Fitting a minibinder to an arginine-rich patch of a methyltransferase

An arginine sat in the middle of a helix on the target, an FkbM family methyltransferase from Xanthobacter, with other arginines on either side. An arginine offers a binder two things: a charged tip for acids to pair with, and a long stem for nonpolar side chains to lean against. The starting design was a 76-residue minibinder. Every structure and every effect on binding described here came from computation, and none was measured.

Target sequence: MGAAVLADDGGRVINPSHHERGLVAAWLGNAVGTFVDVGAGDPIRGNQTYHLELNGWKGLLIEPSVELAKALETTRKSPVVPVACAGPGAPDTLQLWLLGWEARSHLFPGDQPSGMIRVAARTLDDILAEAGITSFDFLSVDVGGTEADVLSGFTASRFKPRLILVDDRVNFGRSRRLLRAHGYVPVRRTGHNAWFVPRRLARIALADRMTLAWHYGPARLTRRLMRRVMV

Starting binder sequence: MTRNEKLIKIAEKLDRVIMEEIAEFEKELNEIQNGPYYAEVSDDEKQELKDEVKFDIKMLKKIRKAVAKIYKILMS

Folding the sequences together gives this model.
């Protein structure tokens, strides 16, 4: 377990990323399945799918950064696709900002990019088709700000993952609407991620209802504007 | 730069950002109505999605009016 649970000396805060991975595993249950990890990142540290792979899951790791893609190939057992995910109609290549080893289309306040790279771009639907994936269980989308674009190239109702985690810091209303159009509803939010499941599987605890109501509630536009103006 | 000059710059940036957000929402309205991603979505669900986006546009326009009032005070 890559738990961030600190030694108990009273009053400590559990690291949300470690707690989140535990909650995801509990939701997915004990059966081994297939994952798709868009923006896979560091092969181990803070990774959403490494622990699943250790437990027998297989999947697809999508990561446009050359250095991260090489690290994934060296460390992980699942295939690595070194491309950016984009929506339909996007150019065949995208320019991404480099922040250390990470590559992304969006800059948050305080980011200091060291350069730009040009990478191949494909829709998630096309990547899945070429990999021969016709259905799978868990989708993680964390590409540093352009998650809605990834989702606009993904036909969730065709592939039917049981759980989708989406980093929803940027354009989260569009991401929710794209997923709702294919029968997926939000059921929880942890850290920067919203959890979406098929409507038939939706069960929402009271605490999660309150978190979702706040995140998607009236202040959403103010939060979105403040993020952009404070740069 | 003075405090007032900073506030004026912020108000100008906020107005520009709001207009950009409205333009993006208007693009999304067209995607919902006409885009291939929504081709199999019922007309009723398309309307619900569009109504949500239209509400956000309406709220952004109200915020823009408030920003314009503040800007006018700062320029006086």
């Amino acid at each position: 377990m890559g738990a961030a649970v600190l030694a108990d000396d009273g009053g400590r805060v559990i690291n949300p990323s470690h707690h989140e991975r535990g909650l995801v595993a509990a939701w997915l249950g004990n059966a081994v399945g297939t994952f798709v990890d868009v923006g896979a990142g560091d092969p181990i540290r803070g990774n959403q799918t490494y622990h699943l792979e250790l437990n027998g899951w297989k999947g697809l790791l999508i990561e446009p950064s050359v250095e991260l893609a090489k690290a994934l190939e060296t460390t992980r057992k699942s295939p690595v696709v070194p491309v950016a995910c984009a929506g339909p109609g996007a150019p065949d290549t995208l320019q991404l900002w480099l922040l250390g080893w990470e590559a992304r289309s969006h800059l948050f306040p305080g980011d200091q990019p060291s350069g730009m790279i040009r990478v191949a771009a494909r829709t998630l639907d096309d990547i899945l088709a070429e990999a021969g994936i016709t259905s799978f269980d868990f989708l993680s989308v964390d590409v540093g700000g352009t998650e809605a674009d990834v989702l606009s190239g993904f036909t969730a109702s065709r592939f039917k993952p049981r759980l989708i985690l989406v980093d929803d810091r940027v354009n989260f209303g569009r991401s929710r609407r794209l997923l709702r159009a294919h029968g997926y509803v939000p059921v929880r939010r942890t850290g920067h991620n919203a959890w979406f499941v098929p409507r038939r599987l939706a069960r929402i605890a009271l605490a999660d209802r309150m978190t979702l109501a706040w995140h998607y509630g009236p202040a959403r536009l103010t939060r979105r504007l403040m993020r952009r103006v404070m740069v | 730069m003075t405090r007032n000059e900073k506030l004026i710059k912020i108000a100008e940036k906020l107005d520009r950002v709001i207009m950009e957000e409205i333009a993006e929402f208007e693009k999304e309205l067209n995607e919902i109505q006409n885009g291939p991603y929504y081709a199999e979505v019922s007309d009723d669900e398309k309307q619900e999605l569009k109504d949500e986006v239209k509400f956000d546009i309406k709220m952004l326009k109200k915020i823009r009016k408030a920003v314009a009032k503040i800007y006018k005070i700062l320029m006086s």

That central arginine was the target's R177, flanked by R174, R176 and R180, with L178, A181 and H182 close by. Another target stretch mixed R220, R224 and R228 with the nonpolar L221, L225 and V229. The binder laid two helices across this surface, and the loop between them reached toward the target's S152 and F154. A script chose the replacements, all in the binder, and each step was compared with the current lead, at first the starting design.

The first step, L14E+E31Q+D56R, made predicted binding far weaker. The model could not place this variant reliably, so only the old contacts offered clues. L14, in the first helix, had rested against the target's L225 and V229, while E31 and D56 had formed salt bridges with R174 and R220. Putting a charge on a greasy patch, neutralizing an acid and pointing an arginine at another arginine could each have hurt, and the blame could not be divided.

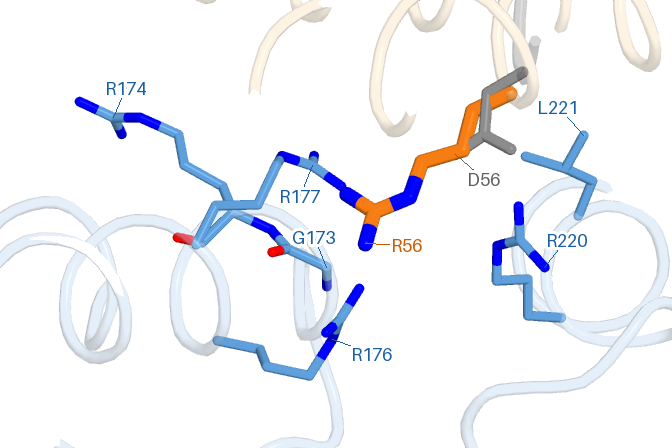
D56R, laid onto the earlier design's pose near the target's R177, R220 and L221, with the old side chain gray, the new one orange and target residues blue. These views use one predicted model apiece and draw its polar contacts as dashes; the discussion ignores those that don't recur across predictions.

L14M ranked about the same as the current lead. Methionine kept the contact with the target's V229 but gave up the one with L225. A flexible nonpolar side chain was apparently an adequate substitute here, though with no gain the leucine stayed.

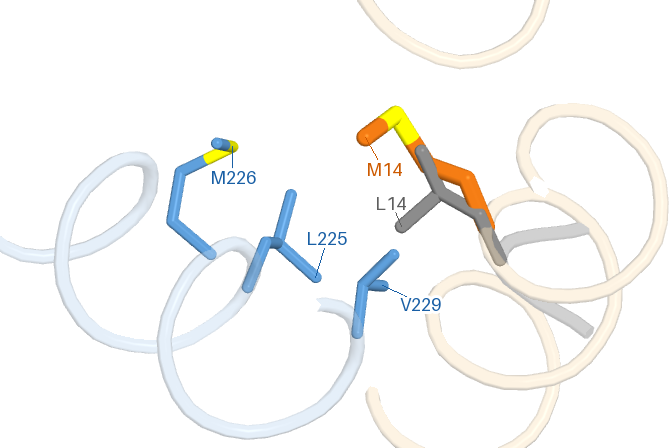
L14M beside the target's L225, M226 and V229.

With K13S, predicted affinity fell sharply. The lysine, also in the first helix, had hydrogen bonded to the backbone of the target's V229 and V231 at the end of the chain. Serine still touched V229 but made neither bond, and the binder's R16 now lay near the target's R228, like charge against like. The shorter reach and that repulsion may both have contributed.

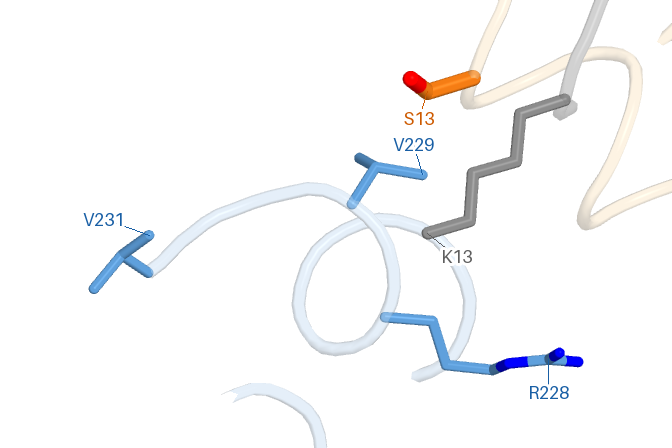
K13S with the target's R228, V229 and V231.

L14Q+E28R+Y37D was much less likely to bind, by the model. No trustworthy arrangement of the complex emerged. Before the change, the binder's E28 had paired with the target's R177, and Y37 in the loop had nestled among S152, L178 and H182 while hydrogen bonding to nearby backbone. The step reversed a complementary charge, traded that ring for a small acid and made position 14 polar, so any of these could have been responsible.

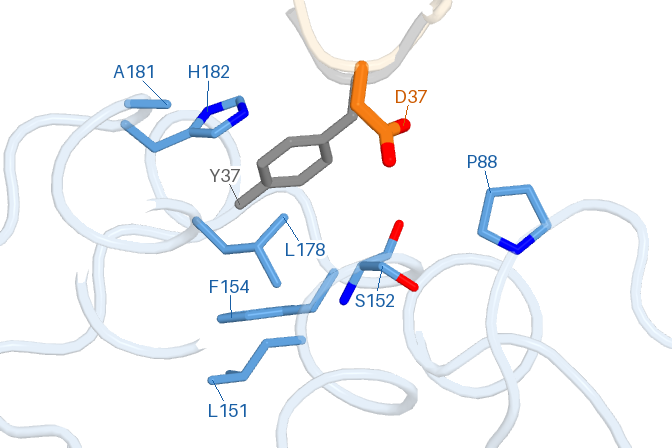
Y37D, laid onto the earlier design's pose, among the target's S152, F154, L178 and H182.

E52Q left predicted binding essentially unchanged. The glutamate, in the second helix, had formed salt bridges with the target's R176 and R177, whereas glutamine only grazed R177 and R180. Those charge pairs seemed to be worth less than their appearance suggested, perhaps because other binder acids still faced the cluster.

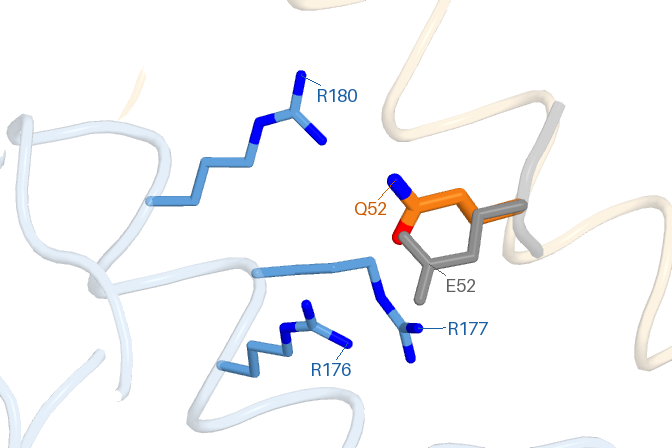
E52Q facing the target's R176, R177 and R180.

E52Y, at the same position, ranked worse. Tyrosine also lost the salt bridges and made only a glancing contact with R177. Since glutamine had shed the charge without penalty, the likelier problem was a bulky, rigid ring that fitted poorly among the arginines. The current lead kept E52.

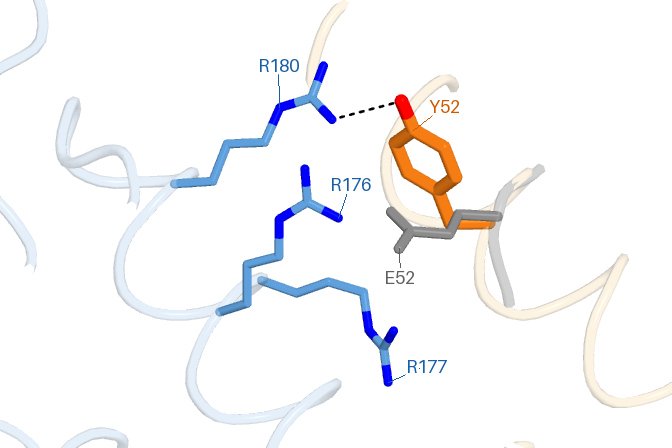
E52Y alongside the target's R176, R177 and R180.

F55W made no real difference to predicted affinity. Both the old and the new ring, on the second helix, merely brushed the target's R220. The position lay at the rim of the interface, where extra aromatic surface evidently found little to cover.

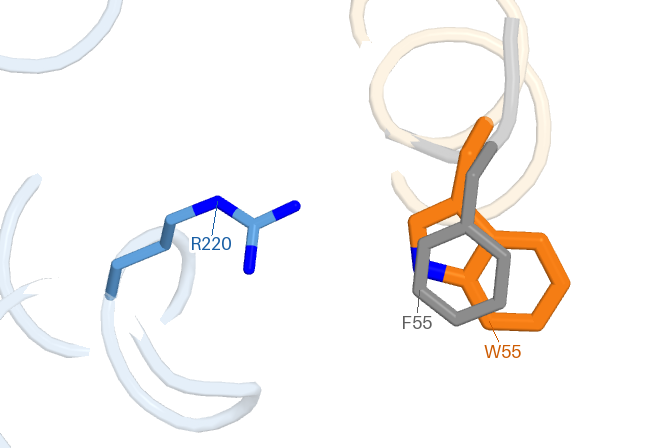
F55W near the target's R220.

With L49M, the modelled interaction got stronger, and this variant became the current lead. Methionine lay against the same target residues as leucine had, R177, R180 and A181, and its flexibility may have suited the arginine stems. Elsewhere the binder's E52 gained a salt bridge to R180 while easing off R177, and the loop residue Y37 sat differently, reaching the target's P88, D125 and G153. K13 lost its backbone hydrogen bonds, which cautioned against explaining the K13S result by those bonds alone.

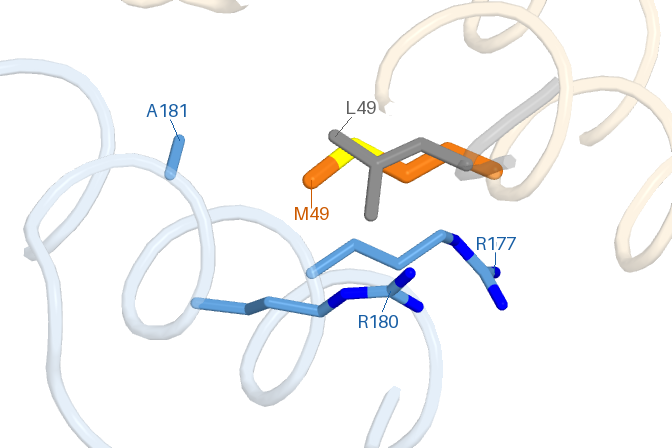
L49M against the target's R177, R180 and A181.

L60F neither raised nor lowered predicted affinity appreciably. Phenylalanine, further along the second helix, covered the target's L221 and L225 just as leucine had, while the binder's F25 lost touch with L221. The larger ring may simply have taken over surface already in use, and it was not kept.

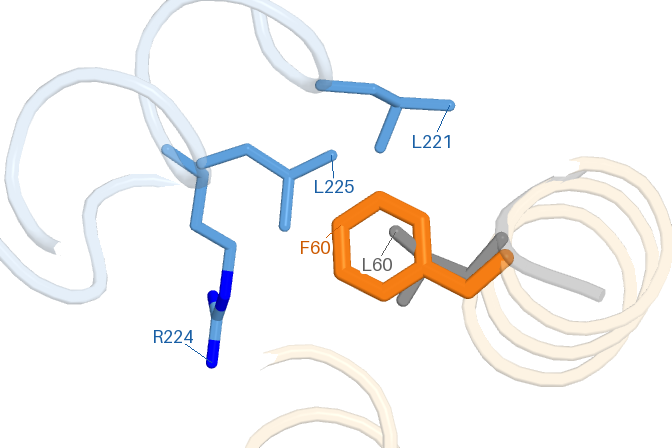
L60F next to the target's L221, R224 and L225.

V53A ranked far worse. Valine, in the second helix, had pressed against the target's R177, and alanine could hardly reach it. Some of Y37's contacts in the loop also disappeared. So large a cost for so small a trim suggested that close nonpolar support of this arginine mattered more than the nearby charge of E52.

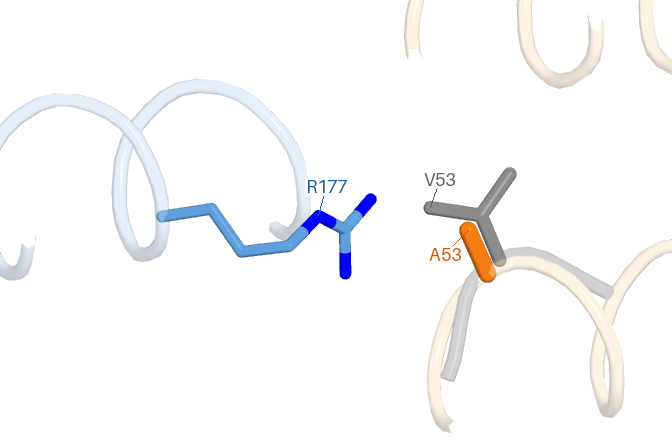
V53A beside the target's R177.

D56Y weakened the modelled interaction greatly. Aspartate had made a salt bridge with the target's R220 and touched L221. Tyrosine lay along R220 and hydrogen bonded to it, but the charge pairing and the L221 contact were gone, and Y37 shifted as well. A small acid seemed to suit this spot, a reading consistent with the earlier variant containing D56R, although charge and size were never separated.

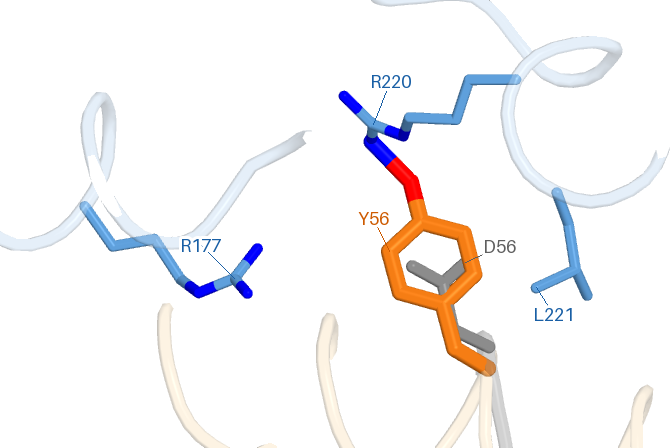
D56Y with the target's R177, R220 and L221.

E20Q was about as likely to bind as the current lead, by the model. In the first helix, a salt bridge to the target's R228 became a hydrogen bond. Meanwhile the binder's E24 picked up salt bridges to R224 and R228, so a neighboring acid may have covered for the missing charge. The replacement was not carried forward.

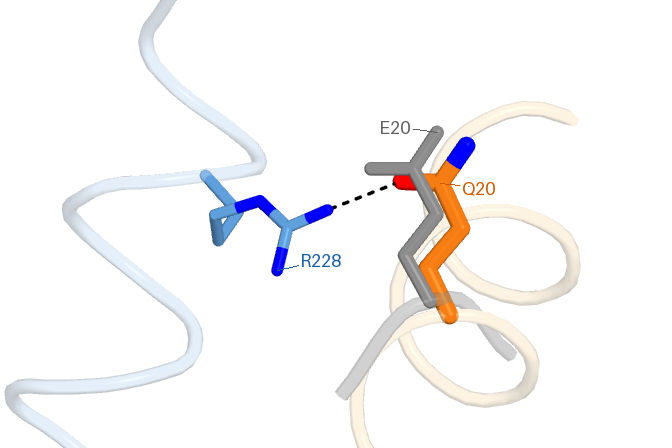
E20Q facing the target's R228.

For E21D+E48Y+M49Q, predicted binding again held roughly steady. The shorter D21 preserved the salt bridges to the target's R224 and R228. Y48 lay against R180 where glutamate had paired with it, and Q49 kept contact with R177 and hydrogen bonded to its backbone, but let go of R180 and A181. These replacements may each have been mild, or gains may have offset losses. The current lead remained the L49M design.

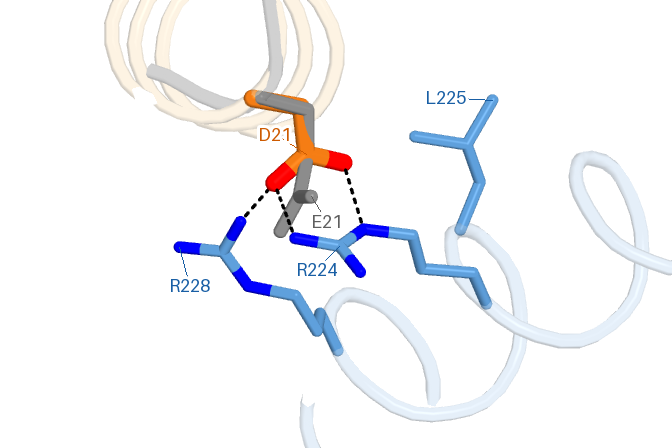
E21D near the target's R224, L225 and R228.

Y37H raised predicted affinity and joined L49M in the current lead. Tyrosine had been lying against the target's P88 and the stretch from S152 to T155, hydrogen bonding to D125 and the backbone of G153. Histidine settled against S152, L178 and H182, with hydrogen bonds to H182 and to the backbone of S152 and L178. Tyrosine had wandered from one variant to another, and a smaller ring able to donate and accept hydrogen bonds plausibly fitted this niche better.

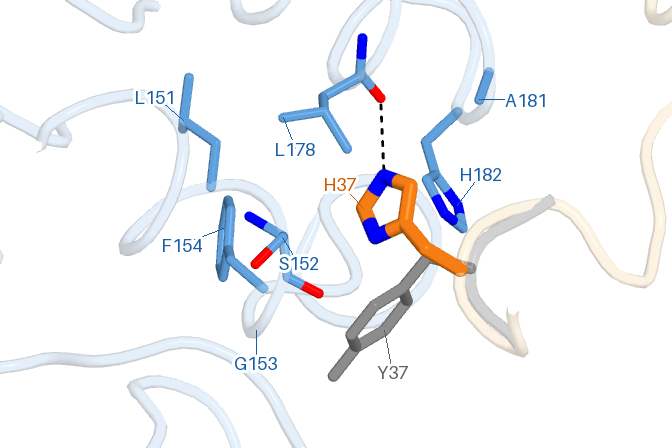
Y37H among the target's S152, G153, L178 and H182.

E24G+E45M+M49L ranked better and became the current lead. Position 24 had no lasting contact with the target before or after. M45, in the second helix, exchanged a salt bridge with the target's R180 for nonpolar contact with it, and the restored L49 touched R177, R180 and A181 as methionine had. In the loop, the binder's P36 met the target's P88, and H37 added a hydrogen bond to the backbone of L151. No single replacement could be credited, but methionine at 49 was evidently not required in this setting.

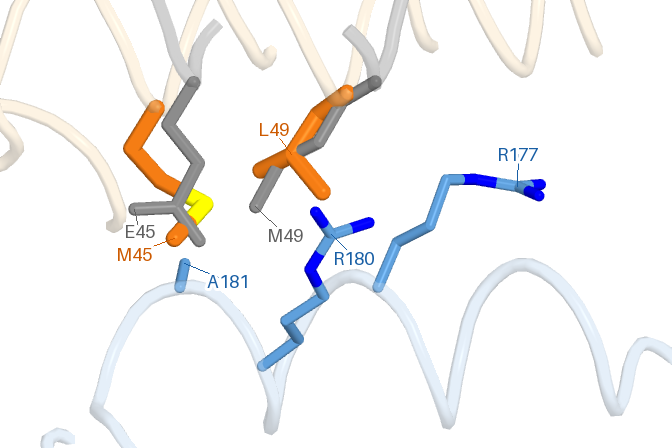
M49L and E45M beside the target's R177, R180 and A181.

That design was the best overall. It differed from the start by E24G+Y37H+E45M, ranked far better, and had a confidently predicted interface.

Final binder sequence: MTRNEKLIKIAEKLDRVIMEEIAGFEKELNEIQNGPHYAEVSDDMKQELKDEVKFDIKMLKKIRKAVAKIYKILMS

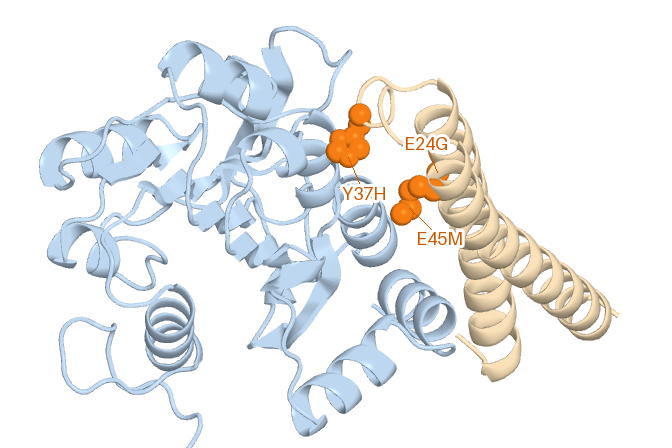
The whole final complex, with the target pale blue, the binder pale orange and side chains that differ from the start as orange spheres.

The predictions favored a binder that covered the stems of the target's arginines as well as meeting their charges. Around R177, R180 and A181, that meant valine at binder position 53 and leucine or methionine at 49, with methionine at 45 in the best design. They also favored histidine at 37 in the niche by S152, L178 and H182, aspartate at 56 opposite R220, and lysine over serine at 13. Nonpolar residues at 14 and 60 covered the target's L225 and V229, with some latitude in shape.

Acids at binder positions 21, 28 and 31 stayed paired with target arginines, although none was tested alone, while those at 20 and 52 could each give way to glutamine. The predictions argued against shrinking 13 to serine or 53 to alanine, and against tyrosine at 52 or 56. With less certainty, since the evidence came from combined replacements, they also disfavored making 14 polar, putting an acid at 37, or turning binder arginines toward this already positive surface.